Mutations in a helical minibinder against a bacterial DUF86 domain-containing protein

The starting design was an 84-residue minibinder with two helices and no reliably predicted position on its target, a bacterial DUF86 domain-containing protein. All structures and outcomes described here were computed rather than measured, and real binding may differ.

Target sequence: MGQPEDRVLLLDMLDHARRAVQAVSGRNRADLDTDAVLAAALERFIEVLGEAAGKVSEATRSEAPAIPWLGIIGMRNRLVHGYASVDHDIVWDVVTRDLPALLTELEHLLKA

Starting design: EEEEEEEEEEEELREEIYALLAILDELREAYRELAAELEEAEEGGGDEAELESFRAQMETIQEDLHETNQMIGELIEELMRIRQ

This is the structural model for those sequences.
């Protein structure tokens, strides 16, 4: 791991990715359309996750090339600059398909 | 009794979040309307002062959207702490 500050950023990423995955436990895609608090929570967790990813040093990113750094950062940028509501299909896919793998990679990187 | 107090606190946070989400929707709608007016003015040859006025209004809404999202995020984090 490169810089000590990177560890704090990685822990932020891990925490918010965990919260997102936990929030959809036992839920389904349709719940994003009927539970506005759930949808807002997932979007917030993804936004914070991507903000932290954007601050991680290149040295640390190079140690974890399996993490899709640019994709994560790009999602946050769309949330910050997108003035229309975010596509719930995309939010659902990110949380249910991408974040579980990210958790595994983050846990691996932080174990060292 | 303690369990009942936590349920009331959670419900209050959810109500605050719903209220802020409604404000967010209103801001998004206002932004879309201004964006359409700006596009129309640009196509119609509006003068630079008029265009700048629309852009300034849109920038103000952007700031309000950001602030509202921050408030929602803080309430969501508090809600998740109670549920742990």
């Amino acid at each position: 791991m490169g810089q000590p500050e990177d560890r704090v950023l990685l822990l932020d990423m891990l925490d918010h990715a965990r919260r997102a995955v936990q929030a959809v436990s036992g839920r389904n895609r349709a719940d994003l359309d009927t539970d506005a608090v759930l949808a807002a929570a997932l979007e917030r967790f993804i936004e914070v996750l991507g903000e932290a990813a954007g601050k991680v040093s290149e040295a640390t990113r190079s140690e974890a090339p399996a993490i899709p750094w640019l994709g994560i950062i790009g999602m946050r940028n769309r949330l910050v600059h997108g003035y229309a509501s975010v596509d719930h299909d995309i939010v659902w896919d990110v949380v249910t398909r991408d974040l579980p793998a990210l958790l595994t990679e983050l846990e691996h990187l932080l174990k060292a | 009794e303690e369990e009942e107090e936590e349920e009331e606190e959670e419900e209050e946070l959810r109500e605050e979040i719903y209220a802020l989400l409604a404000i967010l929707d209103e801001l998004r709608e206002a932004y879309r309307e201004l964006a359409a007016e700006l596009e129309e003015a640009e196509e119609g040859g509006g003068d630079e002062a008029e265009l700048e006025s629309f852009r300034a209004q849109m920038e103000t809404i952007q700031e309000d959207l950001h602030e509202t999202n921050q408030m929602i995020g803080e309430l969501i984090e508090e809600l998740m702490r109670i549920r742990q």

(1) The first design introduced Arg28→Ser/Ile76→Leu, one mutation in each binder helix, at positions whose original contacts could not be assigned. With these applied, predicted binding to the target was reduced. The binder still had no settled placement, so contacts offered no explanation, and the starting design remained the running best.

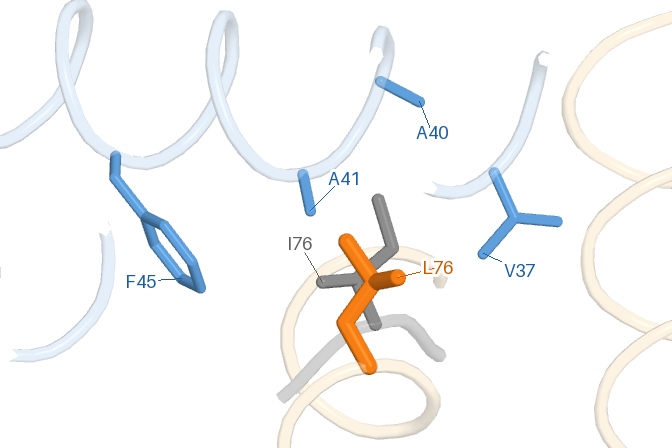
Binder mutation Ile76→Leu near target Val37, Ala40, Ala41 and Phe45, with the old side chain in gray, the new one in orange and target residues in blue. Dashes in these pictures mark polar contacts in a single prediction; the text counts only contacts that most of the models share.

(2) Leu21→His replaced a leucine in the binder's first helix, again with no known target partner. The mutation was expected to lower affinity for the target. No dependable pose emerged to suggest why, and Leu21 was retained.

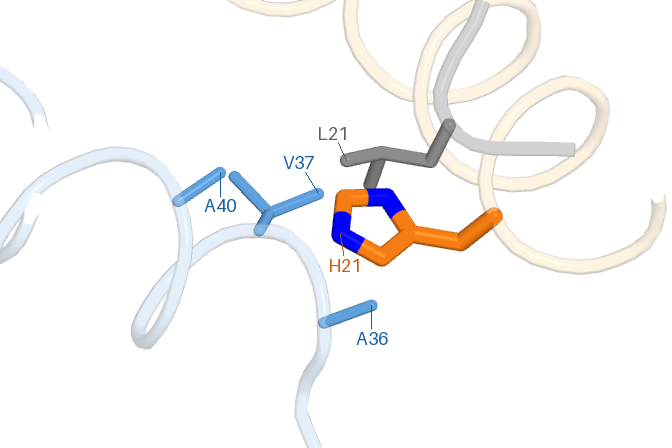
Binder mutation Leu21→His near target Ala36, Val37 and Ala40.

(3) Met80→Tyr changed a residue late in the binder's second helix, whose contacts were likewise undefined. Our calculations indicated that it strongly favored complex formation. The binder now adopted a well-defined pose, with Tyr80 resting against target Ala41 and Phe45. The broad, rigid ring probably suited this nonpolar patch better than a flexible methionine. This design became the running best.

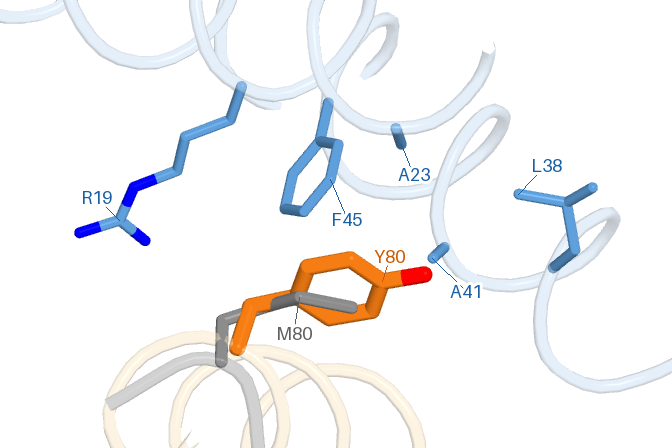
Binder mutation Met80→Tyr with target Arg19, Ala23, Leu38, Ala41 and Phe45.

(4) Leu21→Ile/Tyr80→His altered the binder leucine lying against target Ala36 and Ala40 and the tyrosine on target Ala41 and Phe45. The binder ended up binding worse in the model, and neither mutation was kept. Ile21 reached only Ala36, and His80 only Phe45. Reduced nonpolar coverage was the likely cause, although the two mutations could not be separated.

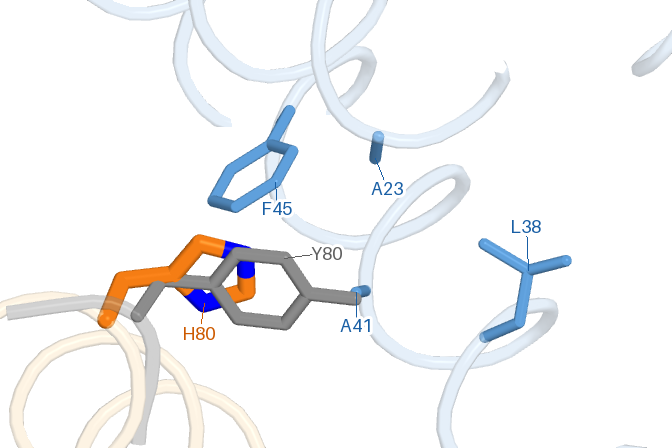
Binder mutation Tyr80→His with target Ala23, Leu38, Ala41 and Phe45.

(5) Gln70→Glu/Arg81→Asp placed acids at two second-helix positions that had made no consistent target contact. The model output showed improved binding, and both mutations were carried forward. Binder Glu70 formed a salt bridge with target Arg44, despite lying near the like-charged target Glu47. Binder Asp81 paired with target Arg19, which binder Tyr80 now also touched. Complementing these arginines probably helped, though neither acid could be credited alone.

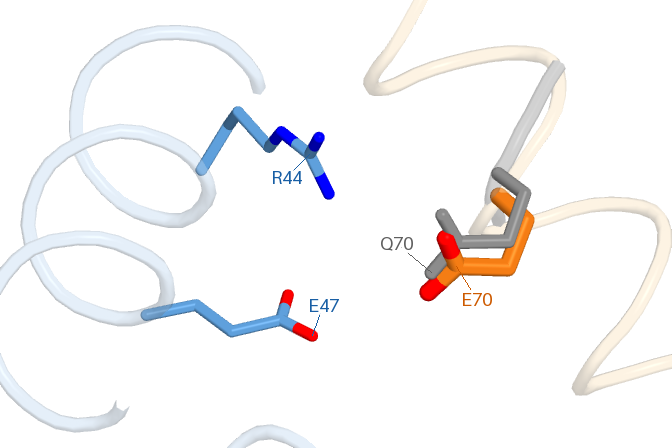
Binder mutation Gln70→Glu with target Arg44 and Glu47.

(6) Tyr80→Ile exchanged the binder ring contacting target Arg19, Ala23, Ala41 and Phe45 for a branched aliphatic side chain. With this applied, predicted binding was greatly reduced. The binder could no longer be placed reliably, and Tyr80 stayed. Since neither isoleucine nor methionine supported a defined pose, hydrophobicity alone appeared insufficient here.

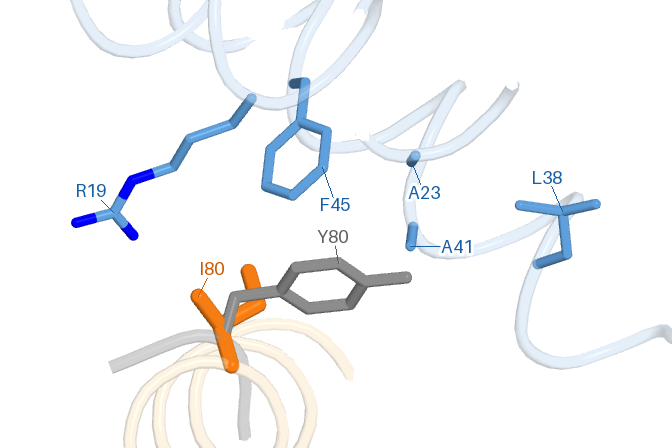
Binder mutation Tyr80→Ile with target Arg19, Ala23, Leu38, Ala41 and Phe45.

(7) Glu70→Asp/Glu77→Asp shortened two binder acids. Glu70 had paired with target Arg44, while Glu77 had hydrogen-bonded to target His16 and formed salt bridges with Arg19 and Arg44. The mutations were expected to leave affinity roughly intact, and the running best was unchanged. Asp70 made no consistent contact, Asp77 kept only the Arg44 bridge, and binder Tyr80 lost contact with Arg19. The contacts did not explain why these losses cost so little.

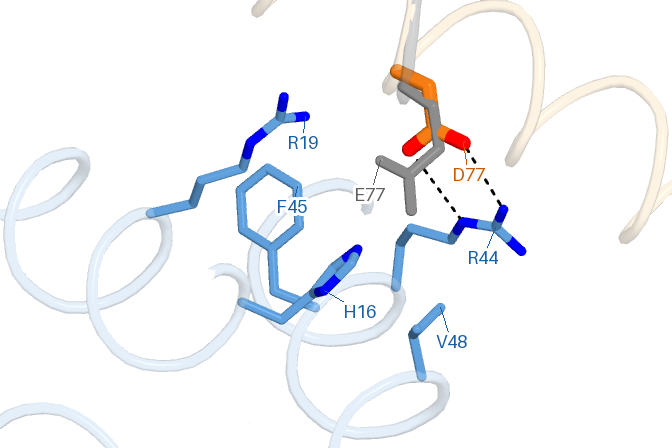
Binder mutation Glu77→Asp with target His16, Arg19, Arg44, Phe45 and Val48.

(8) Leu65→Ile/Asn69→Arg changed a second-helix leucine that lay against target Tyr83 and an asparagine with no regular partner. Our calculations indicated that the pair favored complex formation, and it joined the running best. Binder Arg69 formed a salt bridge with target Glu47 and a hydrogen bond to the backbone of target Leu79. Binder Ile65 only grazed target Gly82 and Tyr83, and binder Tyr80 lost its contact with target Arg19. The long, positive arginine plausibly outweighed the lighter packing, but it was not tested alone.

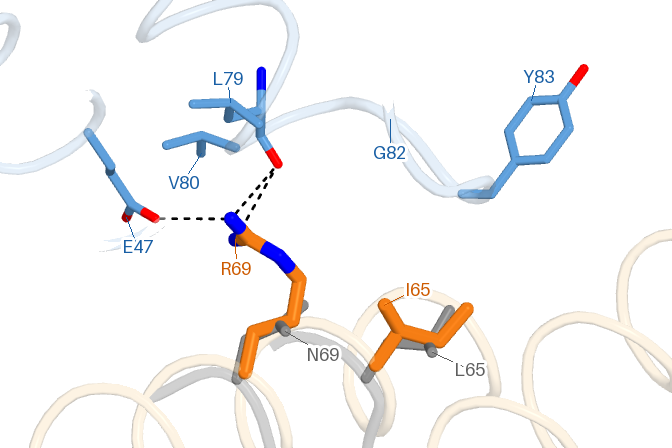
Binder mutations Leu65→Ile/Asn69→Arg with target Glu47, Leu79, Val80, Gly82 and Tyr83.

(9) Arg14→Ser/Glu74→Ser removed two binder charges. Arg14 had formed a salt bridge with target Asp35 and leaned on Val37, while Glu74 had only brushed target Arg44. The binder ended up with predicted binding about as good as before, and the mutations were not adopted. Ser14 scarcely reached Val37 and Ser74 had no lasting contact, suggesting that the original interactions contributed little.

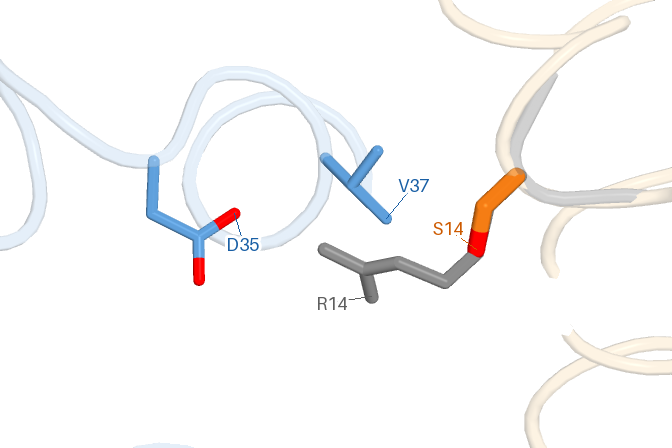
Binder mutation Arg14→Ser with target Asp35 and Val37.

(10) Gly73→Glu/Ile76→Asp added two acids to the binder's second helix. Gly73 had lightly touched target Arg44, and Ile76 had nestled among target Ala40, Ala41, Arg44 and Phe45. The model output showed severely impaired binding, and the design was discarded. No trustworthy pose remained. Burying a charge at position 76 was a plausible cause, as was crowding at position 73.

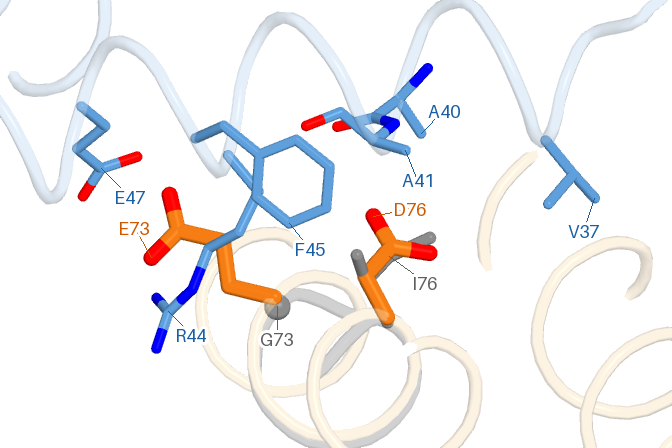
Binder mutations Gly73→Glu/Ile76→Asp laid onto the earlier design's pose, with target Val37, Ala40, Ala41, Arg44, Phe45 and Glu47.

(11) Leu21→Ala/Ile76→Pro changed the binder leucine on target Ala36 and Ala40 and the isoleucine on the adjoining patch, from Ala40 to Phe45. With these applied, predicted binding fell sharply, and the running best stood. The binder lost its defined placement. Alanine offers less packing surface and proline tends to disrupt helices, so either could have been responsible.

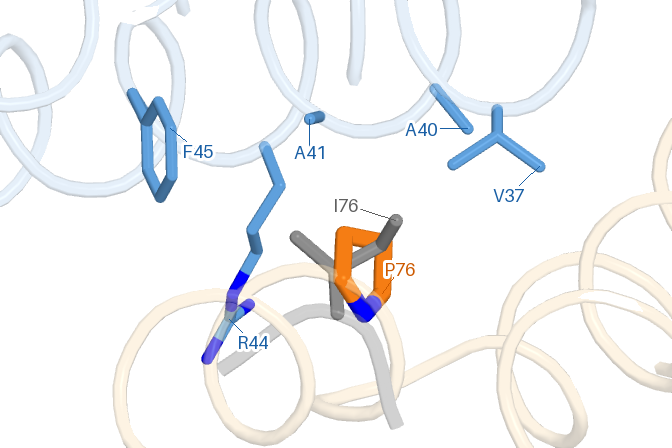
Binder mutation Ile76→Pro with target Val37, Ala40, Ala41, Arg44 and Phe45.

(12) Ile17→Tyr/Gly73→Trp put aromatic rings in place of a binder isoleucine that contacted target Val37 and the glycine beside target Arg44. The mutations were expected to lower affinity substantially and were dropped. Again the complex had no reliable arrangement. One or both rings may have been too bulky to let the helices approach the target.

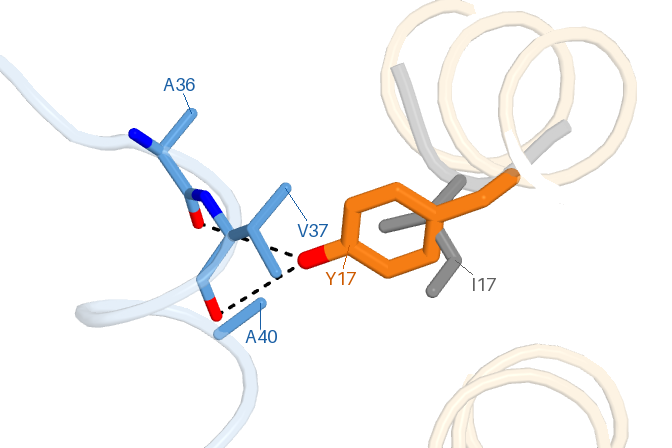
Binder mutation Ile17→Tyr with target Ala36, Val37 and Ala40.

(13) Gly73→Asp changed only the binder glycine that skimmed target Arg44. Our calculations indicated that it disfavored complex formation, so Gly73 was retained. Asp73 lay against Arg44 and formed a salt bridge with it, but sat near target Glu47, while binder Glu70 lost its own Arg44 bridge. The new pair apparently just displaced an existing one, at a position that may have had little room for a side chain.

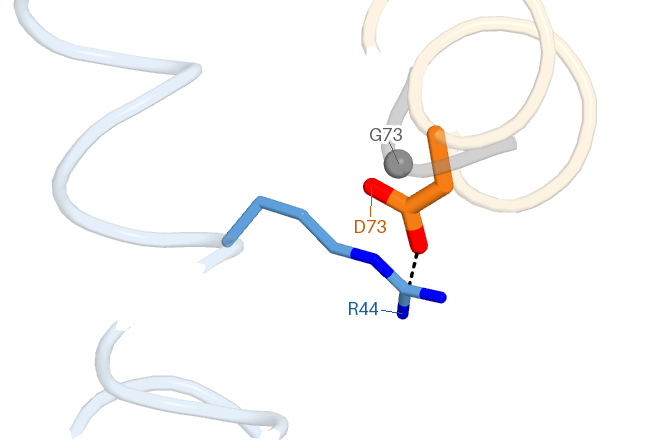
Binder mutation Gly73→Asp with target Arg44.

(14) Glu77→Gln/Tyr80→Asp neutralized the binder acid engaging target His16, Arg19 and Arg44 and replaced the ring on target Ala23, Ala41 and Phe45. The binder ended up binding worse in the model, and the pair was set aside. Gln77 kept the His16 hydrogen bond but neither salt bridge. Asp80 touched Arg19 and Phe45 and formed a salt bridge with Arg19. That bridge may have helped preserve the pose without making up for the lost charge at 77 and ring at 80.

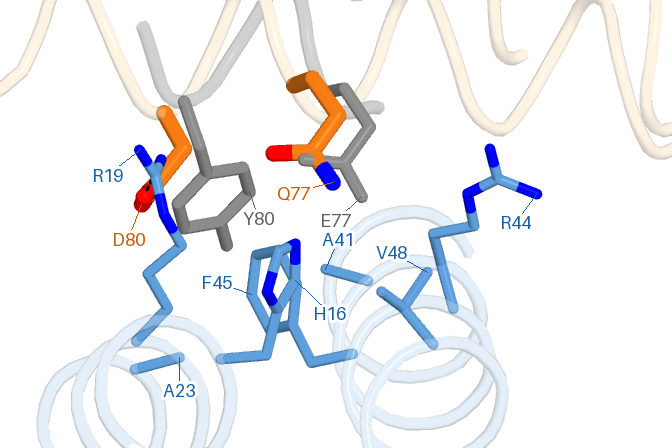
Binder mutations Glu77→Gln/Tyr80→Asp with target His16, Arg19, Ala23, Ala41, Arg44 and Phe45.

(15) Glu9→Arg/Arg83→Met altered residues near the two ends of the binder chain, neither in regular contact with the target. The model output showed improved binding, and this design became the running best. Neither new residue engaged the target consistently. Binder Arg14 lost its contacts with target Asp35 and Val37, and binder Ile17 also left Val37. The contacts therefore did not explain the gain.

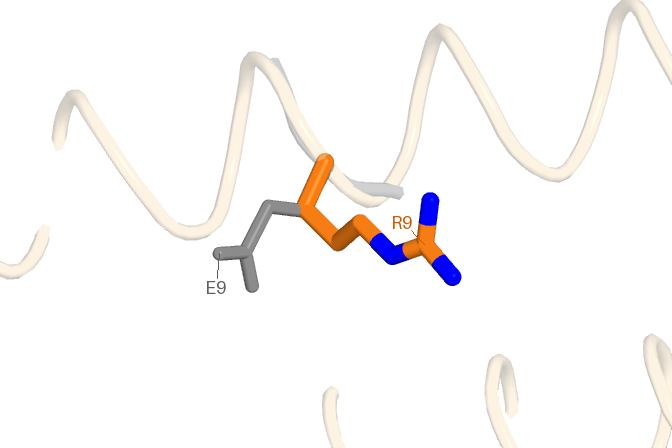
Binder mutation Glu9→Arg, with no target residue close enough to be drawn.

(16) Glu77→Ile/Ile82→Ala replaced the binder glutamate linking target His16, Arg19 and Arg44, along with an isoleucine that had no stable target contact. With these applied, predicted binding was reduced, and neither was kept. Ile77 rested on target Phe45, while Ala82 remained unengaged. The added nonpolar contact probably could not replace the glutamate's hydrogen bond and salt bridges, although an effect of Ala82 was not excluded.

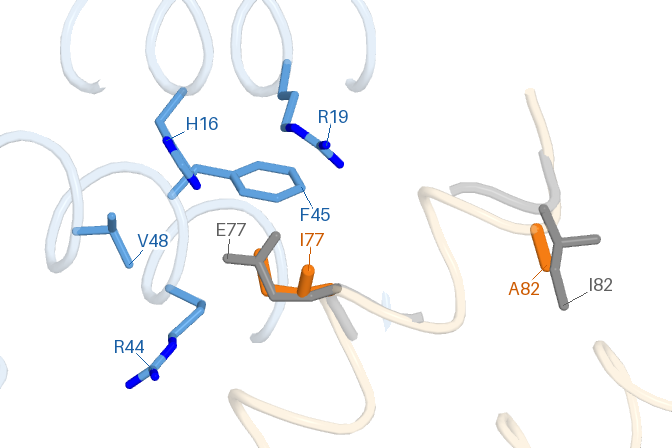
Binder mutations Glu77→Ile/Ile82→Ala with target His16, Arg19, Arg44, Phe45 and Val48.

(17) Arg28→Gln/Ile76→Val shortened two binder side chains. Arg28 had hydrogen-bonded to the backbone of target Gly82 and lain along Tyr83 and Ala84 in the same loop, while Ile76 had covered target Ala40, Ala41, Arg44 and Phe45. The mutations were expected to lower affinity and were not adopted. Gln28 had no persistent contact, and Val76 reached only Ala41. Binder Gln62 left Tyr83, and binder Arg69 traded its salt bridge with target Glu47 for a hydrogen bond to the Gly82 backbone. Lost reach at either mutated site could have accounted for the decline.

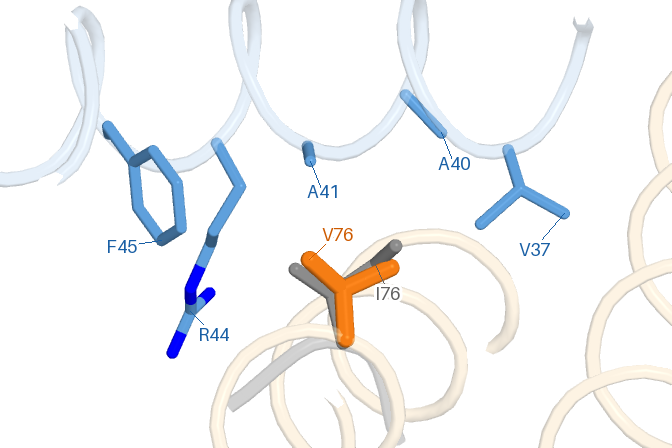
Binder mutation Ile76→Val with target Val37, Ala40, Ala41, Arg44 and Phe45.

The best design overall was design 15, which carried Glu9→Arg/Leu65→Ile/Asn69→Arg/Gln70→Glu/Met80→Tyr/Arg81→Asp/Arg83→Met. It was predicted to bind far better than the starting design, with a confidently modelled interface.

Final design: EEEEEEEEREEELREEIYALLAILDELREAYRELAAELEEAEEGGGDEAELESFRAQMETIQEDIHETREMIGELIEELYDIMQ

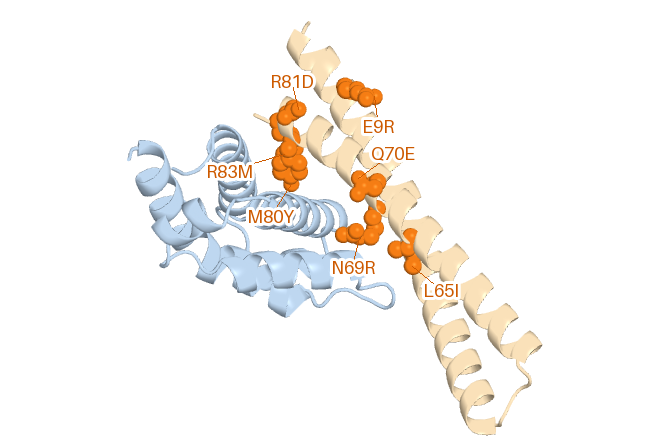
The whole final complex, with the target in pale blue, the binder in pale orange and side chains that differ from the start as orange spheres.

For this target, the predictions favored a binder that covered the nonpolar helical surface around target Ala40, Ala41 and Phe45. Tyrosine at binder position 80 was the only mutation to give a large gain on its own, and designs with methionine, isoleucine, histidine or aspartate there fared worse. Binder Ile76 shared this patch, while Leu21 and Tyr18 extended the coverage to target Ala36 and Val37. Every design replacing Ile76 ranked lower, although each carried a second mutation.

Around this patch, the predictions favored complementary charge: acids at binder positions 70, 77 and 81 facing target Arg44 and Arg19, and arginine at 69 facing target Glu47. Shorter acids at 70 and 77 were tolerated, whereas both designs lacking the charge at 77 declined. The target loop from Gly82 to Ala84 was held by backbone hydrogen bonds from binder Arg28 and Arg32 and by packing from binder Tyr31, Gln62 and Ile65. The predictions argued against replacing binder Leu21, placing an acid, proline or smaller residue at 76, and substituting an acidic or bulky side chain for Gly73, even when it formed a new salt bridge.